Client: The target is a WG repeat-containing protein from Bacteroidota: MPPWTINPGMVKRLAWLSMMLMTAAAMPADKQRIISYRGRDYLTTWQVPENFIGRYQGRKGGYLLLRADGTGEYKYDVFGLAPADCPRQPITLIWGFLLDEQGKLVRRQRDYGYSYPLLLQSTGRTSFQGCRQPVMMDYLLDKGEYLHIASSDDWQKAKIQQEE

The starting minibinder is: LKGVNLLDLTEDDEIKLMFLDEMDMAKANGASKKNFEKILEYFYEKAKKKYKKDHAKKLYKELKEIMEEVIKQ

Predicted complex (target, then binder):
Amino acid sequence: MPPWTINPGMVKRLAWLSMMLMTAAAMPADKQRIISYRGRDYLTTWQVPENFIGRYQGRKGGYLLLRADGTGEYKYDVFGLAPADCPRQPITLIWGFLLDEQGKLVRRQRDYGYSYPLLLQSTGRTSFQGCRQPVMMDYLLDKGEYLHIASSDDWQKAKIQQEE
Amino acid sequence: LKGVNLLDLTEDDEIKLMFLDEMDMAKANGASKKNFEKILEYFYEKAKKKYKKDHAKKLYKELKEIMEEVIKQ
């Protein structure tokens, strides 16, 4: 074995430079969060393609707003079962698209295109008894053009993108 | 639907979970039996537009079972 100790010193310097480069590259904050749904915790992200961000409009005045900062609003699109005492005010929320165990965005191929599971968690007033929109599972159809919301028809992305 | 993991979800199970969420919300808001049945018929109408007749009928039967279990609680 050649006893060139110069190589260990050079390796240490290269490792130091690599460590500095890695720490600088890792400075951006992680846009991941845990959202609980029906007794299970799920890793989610709000780091998504820009075309996922925006307002999705229901046919009866409801909407879902996904903001770039991982917050949003949900206004319930009523089935005609409106809880008589529920105010129809928007619910503030955080959102996240489901990640798999490797931290990759879950994408499922469907007959109608791709779907991306979306979880929502209310962050507004805790006094939404009986009107609470807890964590719910929703899907975006291919390319983020519209949502499939269980309580309504497919919601279309608004013609004008959100300024946020 | 007990123990369902969203990472291993079939399309039918996705629909069943969405339906269960609607049923749970309706129950929490004091829904009548007519209200539950109206939600079930809405999901059936969507299923008929999306799937072949036999598949939609099978799904309807499974959704009805979920509804009956929620009402029984």

Consultant: All structures and binding changes here come from computational modelling, not measurement.

Client: The first trial swaps D24E and N35S in the binder. D24 forms a salt bridge with target R38, and N35 rests against target L81. How does binding fare?

Consultant: Predicted binding is impaired, so the starting design stays the parent. E24 keeps the bridge, but S35 has no steady contact. Either the longer acid or the smaller serine could be responsible.

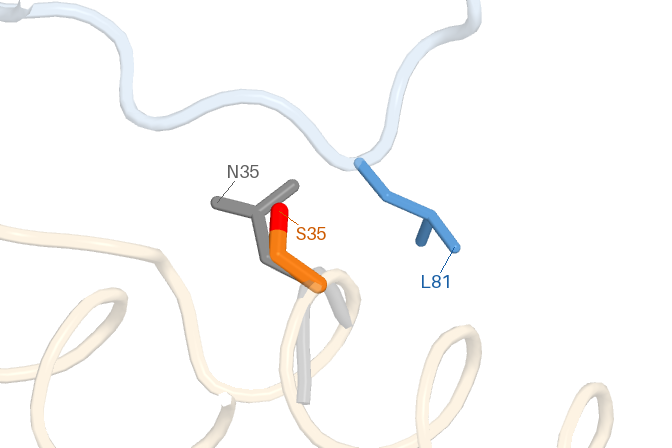
N35S beside target L81, with the old side chain gray, the new one orange and target residues blue. The close-ups each come from a single predicted structure, whose polar contacts are dashed; the text follows the consensus of the predictions, so the two can differ.

Client: What do D21N, Y42W and K50H do? D21 hydrogen-bonds to target Y37 and pairs with R38. Binder Y42 touches target F79 and hydrogen-bonds to S152 and D153, while K50 meets target Y112.

Consultant: They greatly weaken predicted binding. The binder shifts, N21 only grazes Y37 and R38, and W42 and H50 find no lasting partners. Removing the charge facing R38 plausibly contributes.

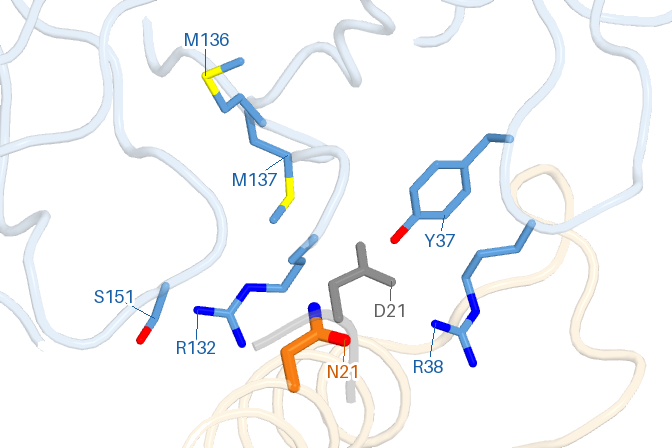
D21N near target Y37, R38 and M137.

Client: Where does G3K with M18Q rank? G3 brushes target R40, and M18 lies against target Y139 and A150.

Consultant: Level with the parent in the predictions, and the parent stays. K3 makes no steady contact. Q18 keeps A150 and hydrogen-bonds to target D138, perhaps compensating for the lost packing on Y139.

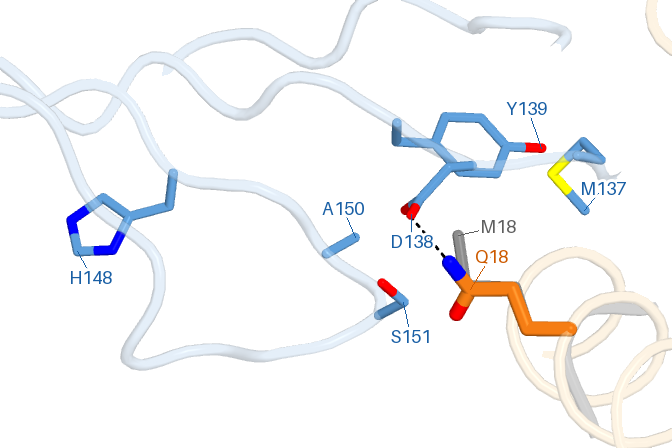
M18Q among target D138, Y139 and A150.

Client: Does M18W with D21Q retain less affinity? M18 sits on target Y139 and A150, D21 on Y37 and R38.

Consultant: Yes, far less is predicted. The model cannot place this variant reliably, so its contacts are unknown. Tryptophan may crowd the site, and glutamine lacks the charge that complements R38.

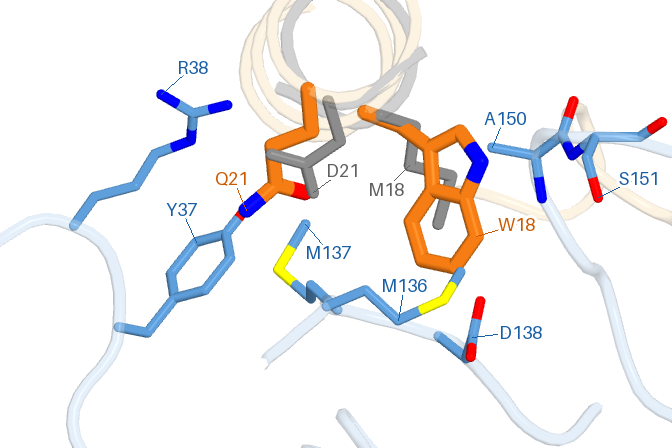
D21Q and M18W overlaid on the parent's pose, near target Y37, R38 and A150.

Client: How would you describe V4A, E14T and D21F? Besides D21's contacts, V4 skims target R40 and Y42, while E14 bridges to target R108 and R110 and touches Y139.

Consultant: Severely impaired binding is predicted, again without a trustworthy pose. Two acids that faced arginines disappear together, a likely cause, though their effects cannot be separated.

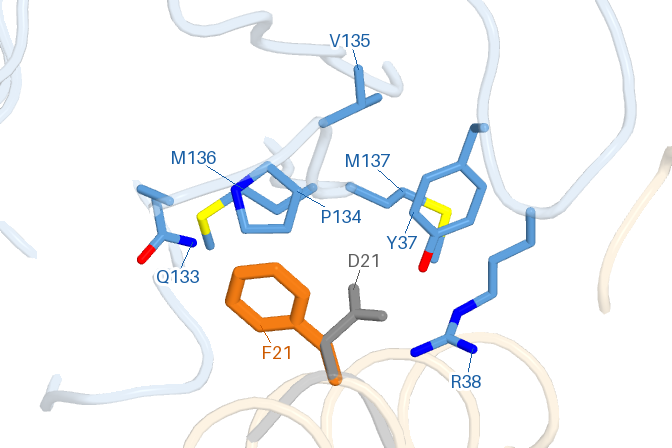
D21F overlaid on the parent's pose, near target Y37, R38 and M137.

Client: What happens with E11R, I39L and Y42F? E11 touches target R110, I39 touches L81, and binder Y42 engages F79, S152 and D153.

Consultant: Modelled binding falls sharply and the pose moves. R11 brings positive charge close to R110, while L39 and F42 lose steady contact. Repulsion and the missing tyrosine hydroxyl may both matter.

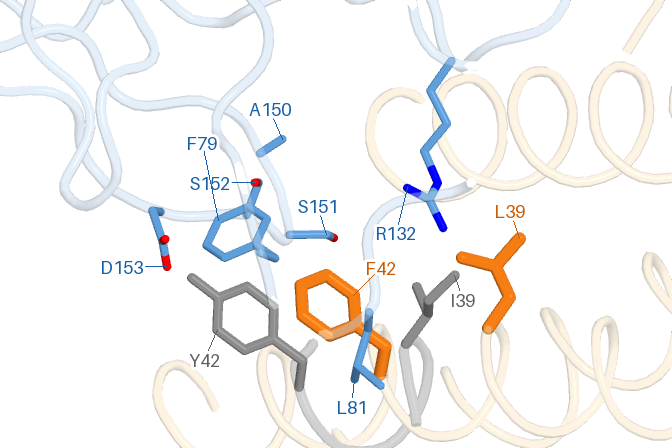
Y42F and I39L near target F79, L81, S152 and D153.

Client: How does E22D with N35T rank? E22 lightly touches target Y76, F79 and S151, and N35 rests on L81.

Consultant: Above the parent in predicted binding, so it becomes the new parent. D22 has no steady partner, and T35 just reaches F79 and L81. Binder K46 gains a salt bridge with target D154, so the benefit may be indirect.

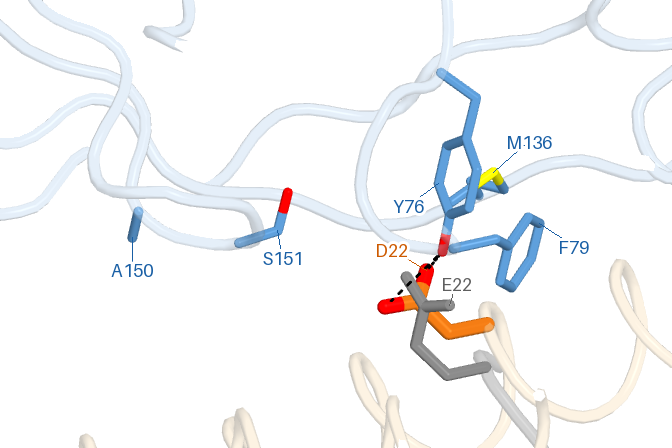
E22D near target Y76, F79 and S151.

Client: Is affinity lower with N5W, E14Y and L17S? N5 contacts target R40, E14 pairs with R108 and R110, and L17 covers M137.

Consultant: Yes, much lower in the model. The binder sits differently, with none of the new residues in steady contact. Giving up both salt bridges and hydrophobic packing probably undermines the original arrangement.

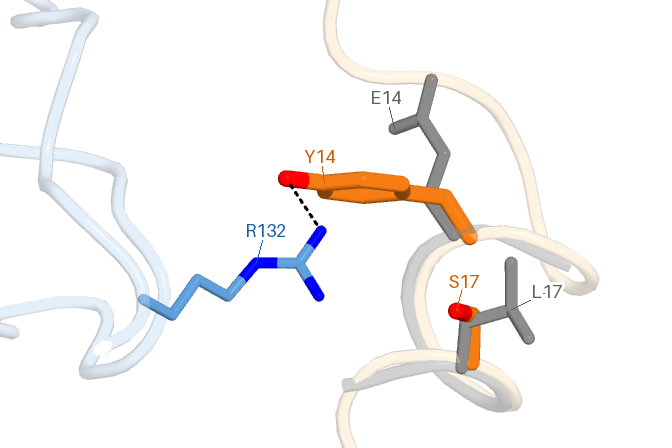
E14Y and L17S near target R132, with the parent overlaid on the new pose.

Client: What is the outcome of D21N with M25F? Here D21 engages target Y37, R38, M136 and the M137 backbone, and M25 touches target Y76 and F128.

Consultant: A large predicted loss. N21 keeps only the backbone hydrogen bond, while F25 packs against target Y76, L81 and C131. Asparagine resembles aspartate in shape, so the missing charge is a suspect, though F25 may share the blame.

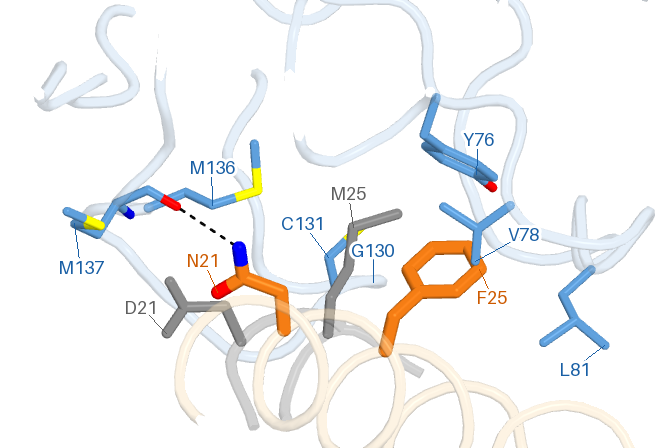
M25F and D21N near target Y76, L81, C131 and M137.

Client: What do L9A and T35N do? L9 now only grazes target R108 and Y139, and T35 grazes F79 and L81.

Consultant: They enhance predicted binding, and both carry forward. A9 brushes R108, and the restored N35 brushes target L81 and P83. These faint contacts do not explain the gain. Position 35 has now changed in both directions within improved variants, so neither residue is clearly preferred.

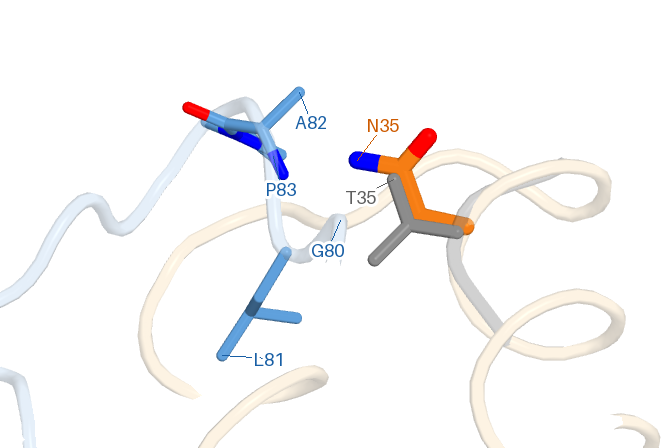
T35N near target L81 and P83, with the parent overlaid on the new pose.

Client: Where do I15F, D22Q and K46L place? I15 and D22 lack steady contacts, and K46 hydrogen-bonds to the backbone of target A150.

Consultant: Above the parent by prediction, so this variant takes over. F15 just reaches target Y139, and Q22 skims Y74, Y76 and M136. L46 packs against target S151 and D153, and binder K49 gains a salt bridge with D153. Closer fitting along this target loop may help, but no swap earns the credit alone.

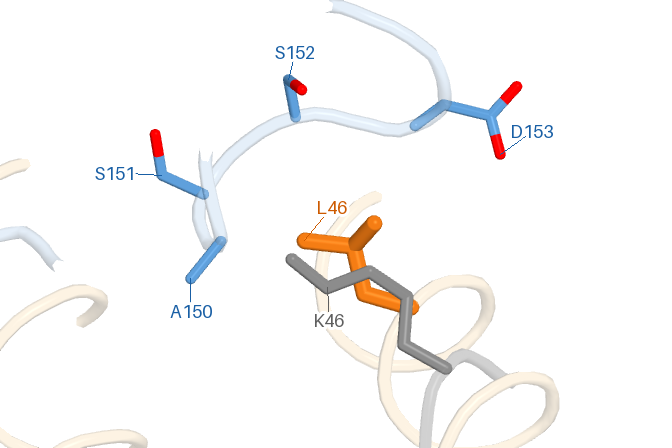
K46L beside target A150, S151, S152 and D153.

Client: Does F15R with L46A hold less affinity? F15 brushes target Y139, and L46 lies on S151 and D153.

Consultant: Yes, less is predicted. Neither new residue makes steady contact, and binder E14 and M18 lose packing on target M137 and D138 respectively. Alanine is probably too short to replace leucine, though R15 may also cost something.

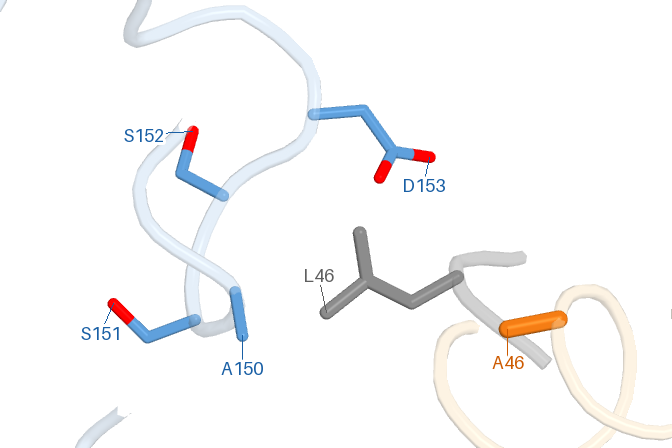
L46A beside target S151, S152 and D153.

Client: How does binding fare with L6P, E14K and F15Y? L6 nestles among target Y37, Y42, L119 and M137, its backbone hydrogen-bonding to target Y42 and R108. E14 pairs with R108 and R110, and F15 brushes Y139.

Consultant: It is heavily impaired in the model. P6 loses L119 and the backbone bonds, K14 faces both arginines with like charge, and Y15 has no steady contact. Proline's missing backbone NH and the charge reversal are both plausible causes.

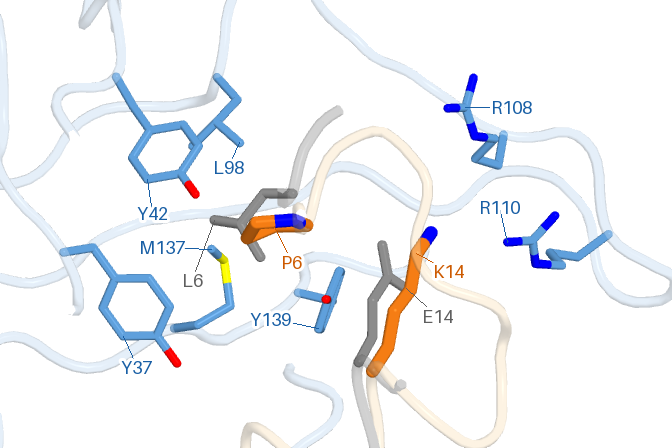
L6P and E14K near target Y37, Y42, R108, R110 and M137.

Client: What is the effect of M25T, Y42I and L46F? M25 touches target M136. Binder Y42 packs on target V78 and F79 and bonds to the D153 backbone, while L46 meets S151 and D153.

Consultant: They weaken predicted binding. T25 skims target G130 through Q133, I42 keeps only F79, and F46 barely reaches A150 and S152. Isoleucine cannot supply tyrosine's hydrogen bond, and the other two seem to fit loosely.

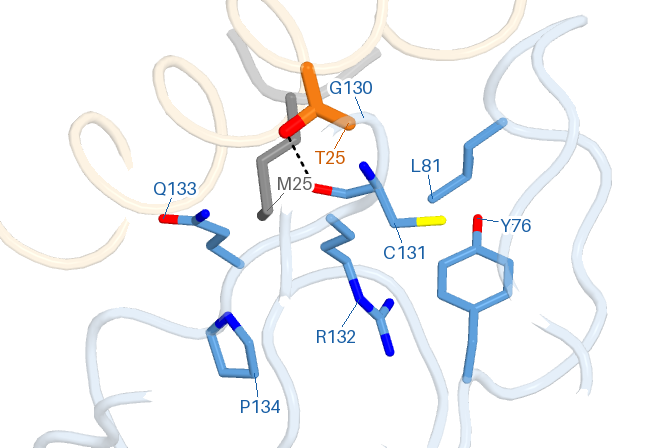
M25T near target G130, C131, R132 and Q133.

Client: How does E11Q with F15R rank? E11 now forms a salt bridge with target R110, and F15 brushes Y139.

Consultant: Below the parent in the predictions. Q11 still touches R110 but loses the bridge, and R15 grazes target A150. A new hydrogen bond from binder E14 to Y139 apparently does not compensate. Both swaps make the binder more positive, which may suit this arginine-bearing patch poorly.

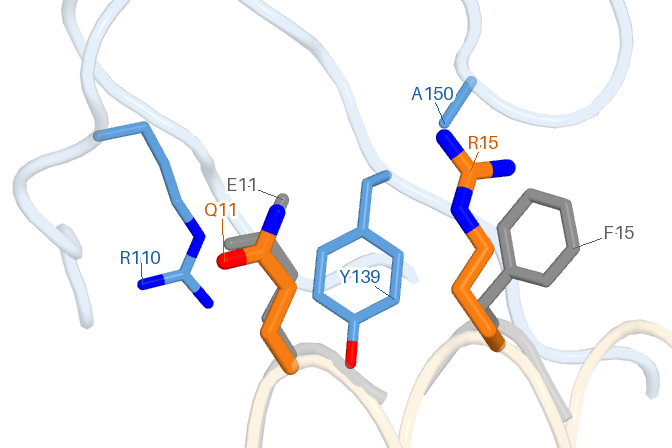
E11Q and F15R near target R110, Y139 and A150.

Client: Is less affinity retained with L7F, N35L and I39L? L7 packs on target L98 and bonds through its backbone to R108. N35 and I39 barely meet target P83 and G80.

Consultant: Yes, the model expects less. F7 spreads across target Y42, L98, L99 and D100 but loses the backbone bond. L35 and L39 only skim the target around F79. The larger ring may pull the binder's loop out of position.

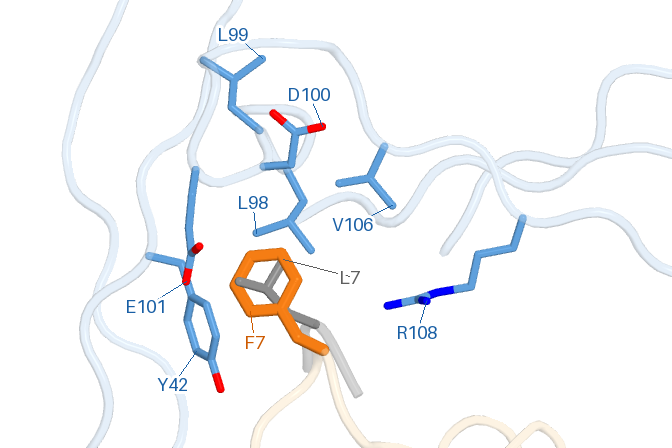
L7F among target Y42, L98, D100 and R108.

Client: Which design is best overall?

Consultant: The parent from trial 11, which differs from the start by L9A, I15F, E22Q and K46L. Its predicted binding is far better, with a confidently modelled interface: LKGVNLLDATEDDEFKLMFLDQMDMAKANGASKKNFEKILEYFYELAKKKYKKDHAKKLYKELKEIMEEVIKQ

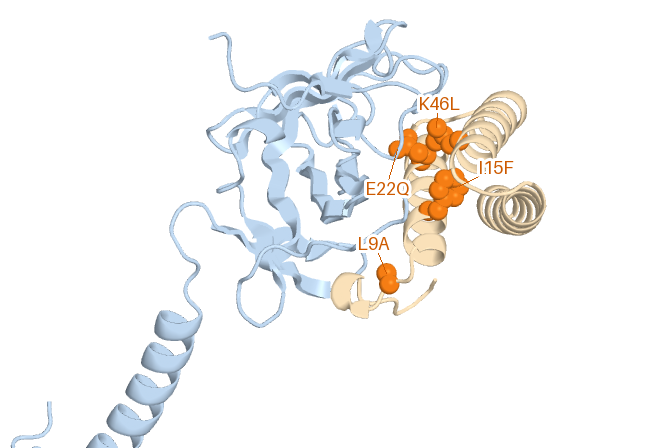
The final complex, with the target pale blue, the binder pale orange and changed side chains as orange spheres.

Client: What does this target want from a binder?

Consultant: The predictions favor acids on the first helix facing target arginines: E11 and E14 toward R110, E14 also toward R108, and D21 and D24 toward R38. In the opening loop, they favor leucines at 6 and 7, which pack on hydrophobic residues while their backbones hydrogen-bond to the target. M18 covers the surface around target Y139 and A150, though glutamine appears tolerated. On the second helix, they favor tyrosine at 42 for packing on target F79 and hydrogen bonding, with L46 and K49 against D153.

Avoid neutralising or reversing those acids, especially at 14 and 21, placing proline at 6, or replacing the tyrosine at 42. Every trial combines swaps, so these preferences remain inferences.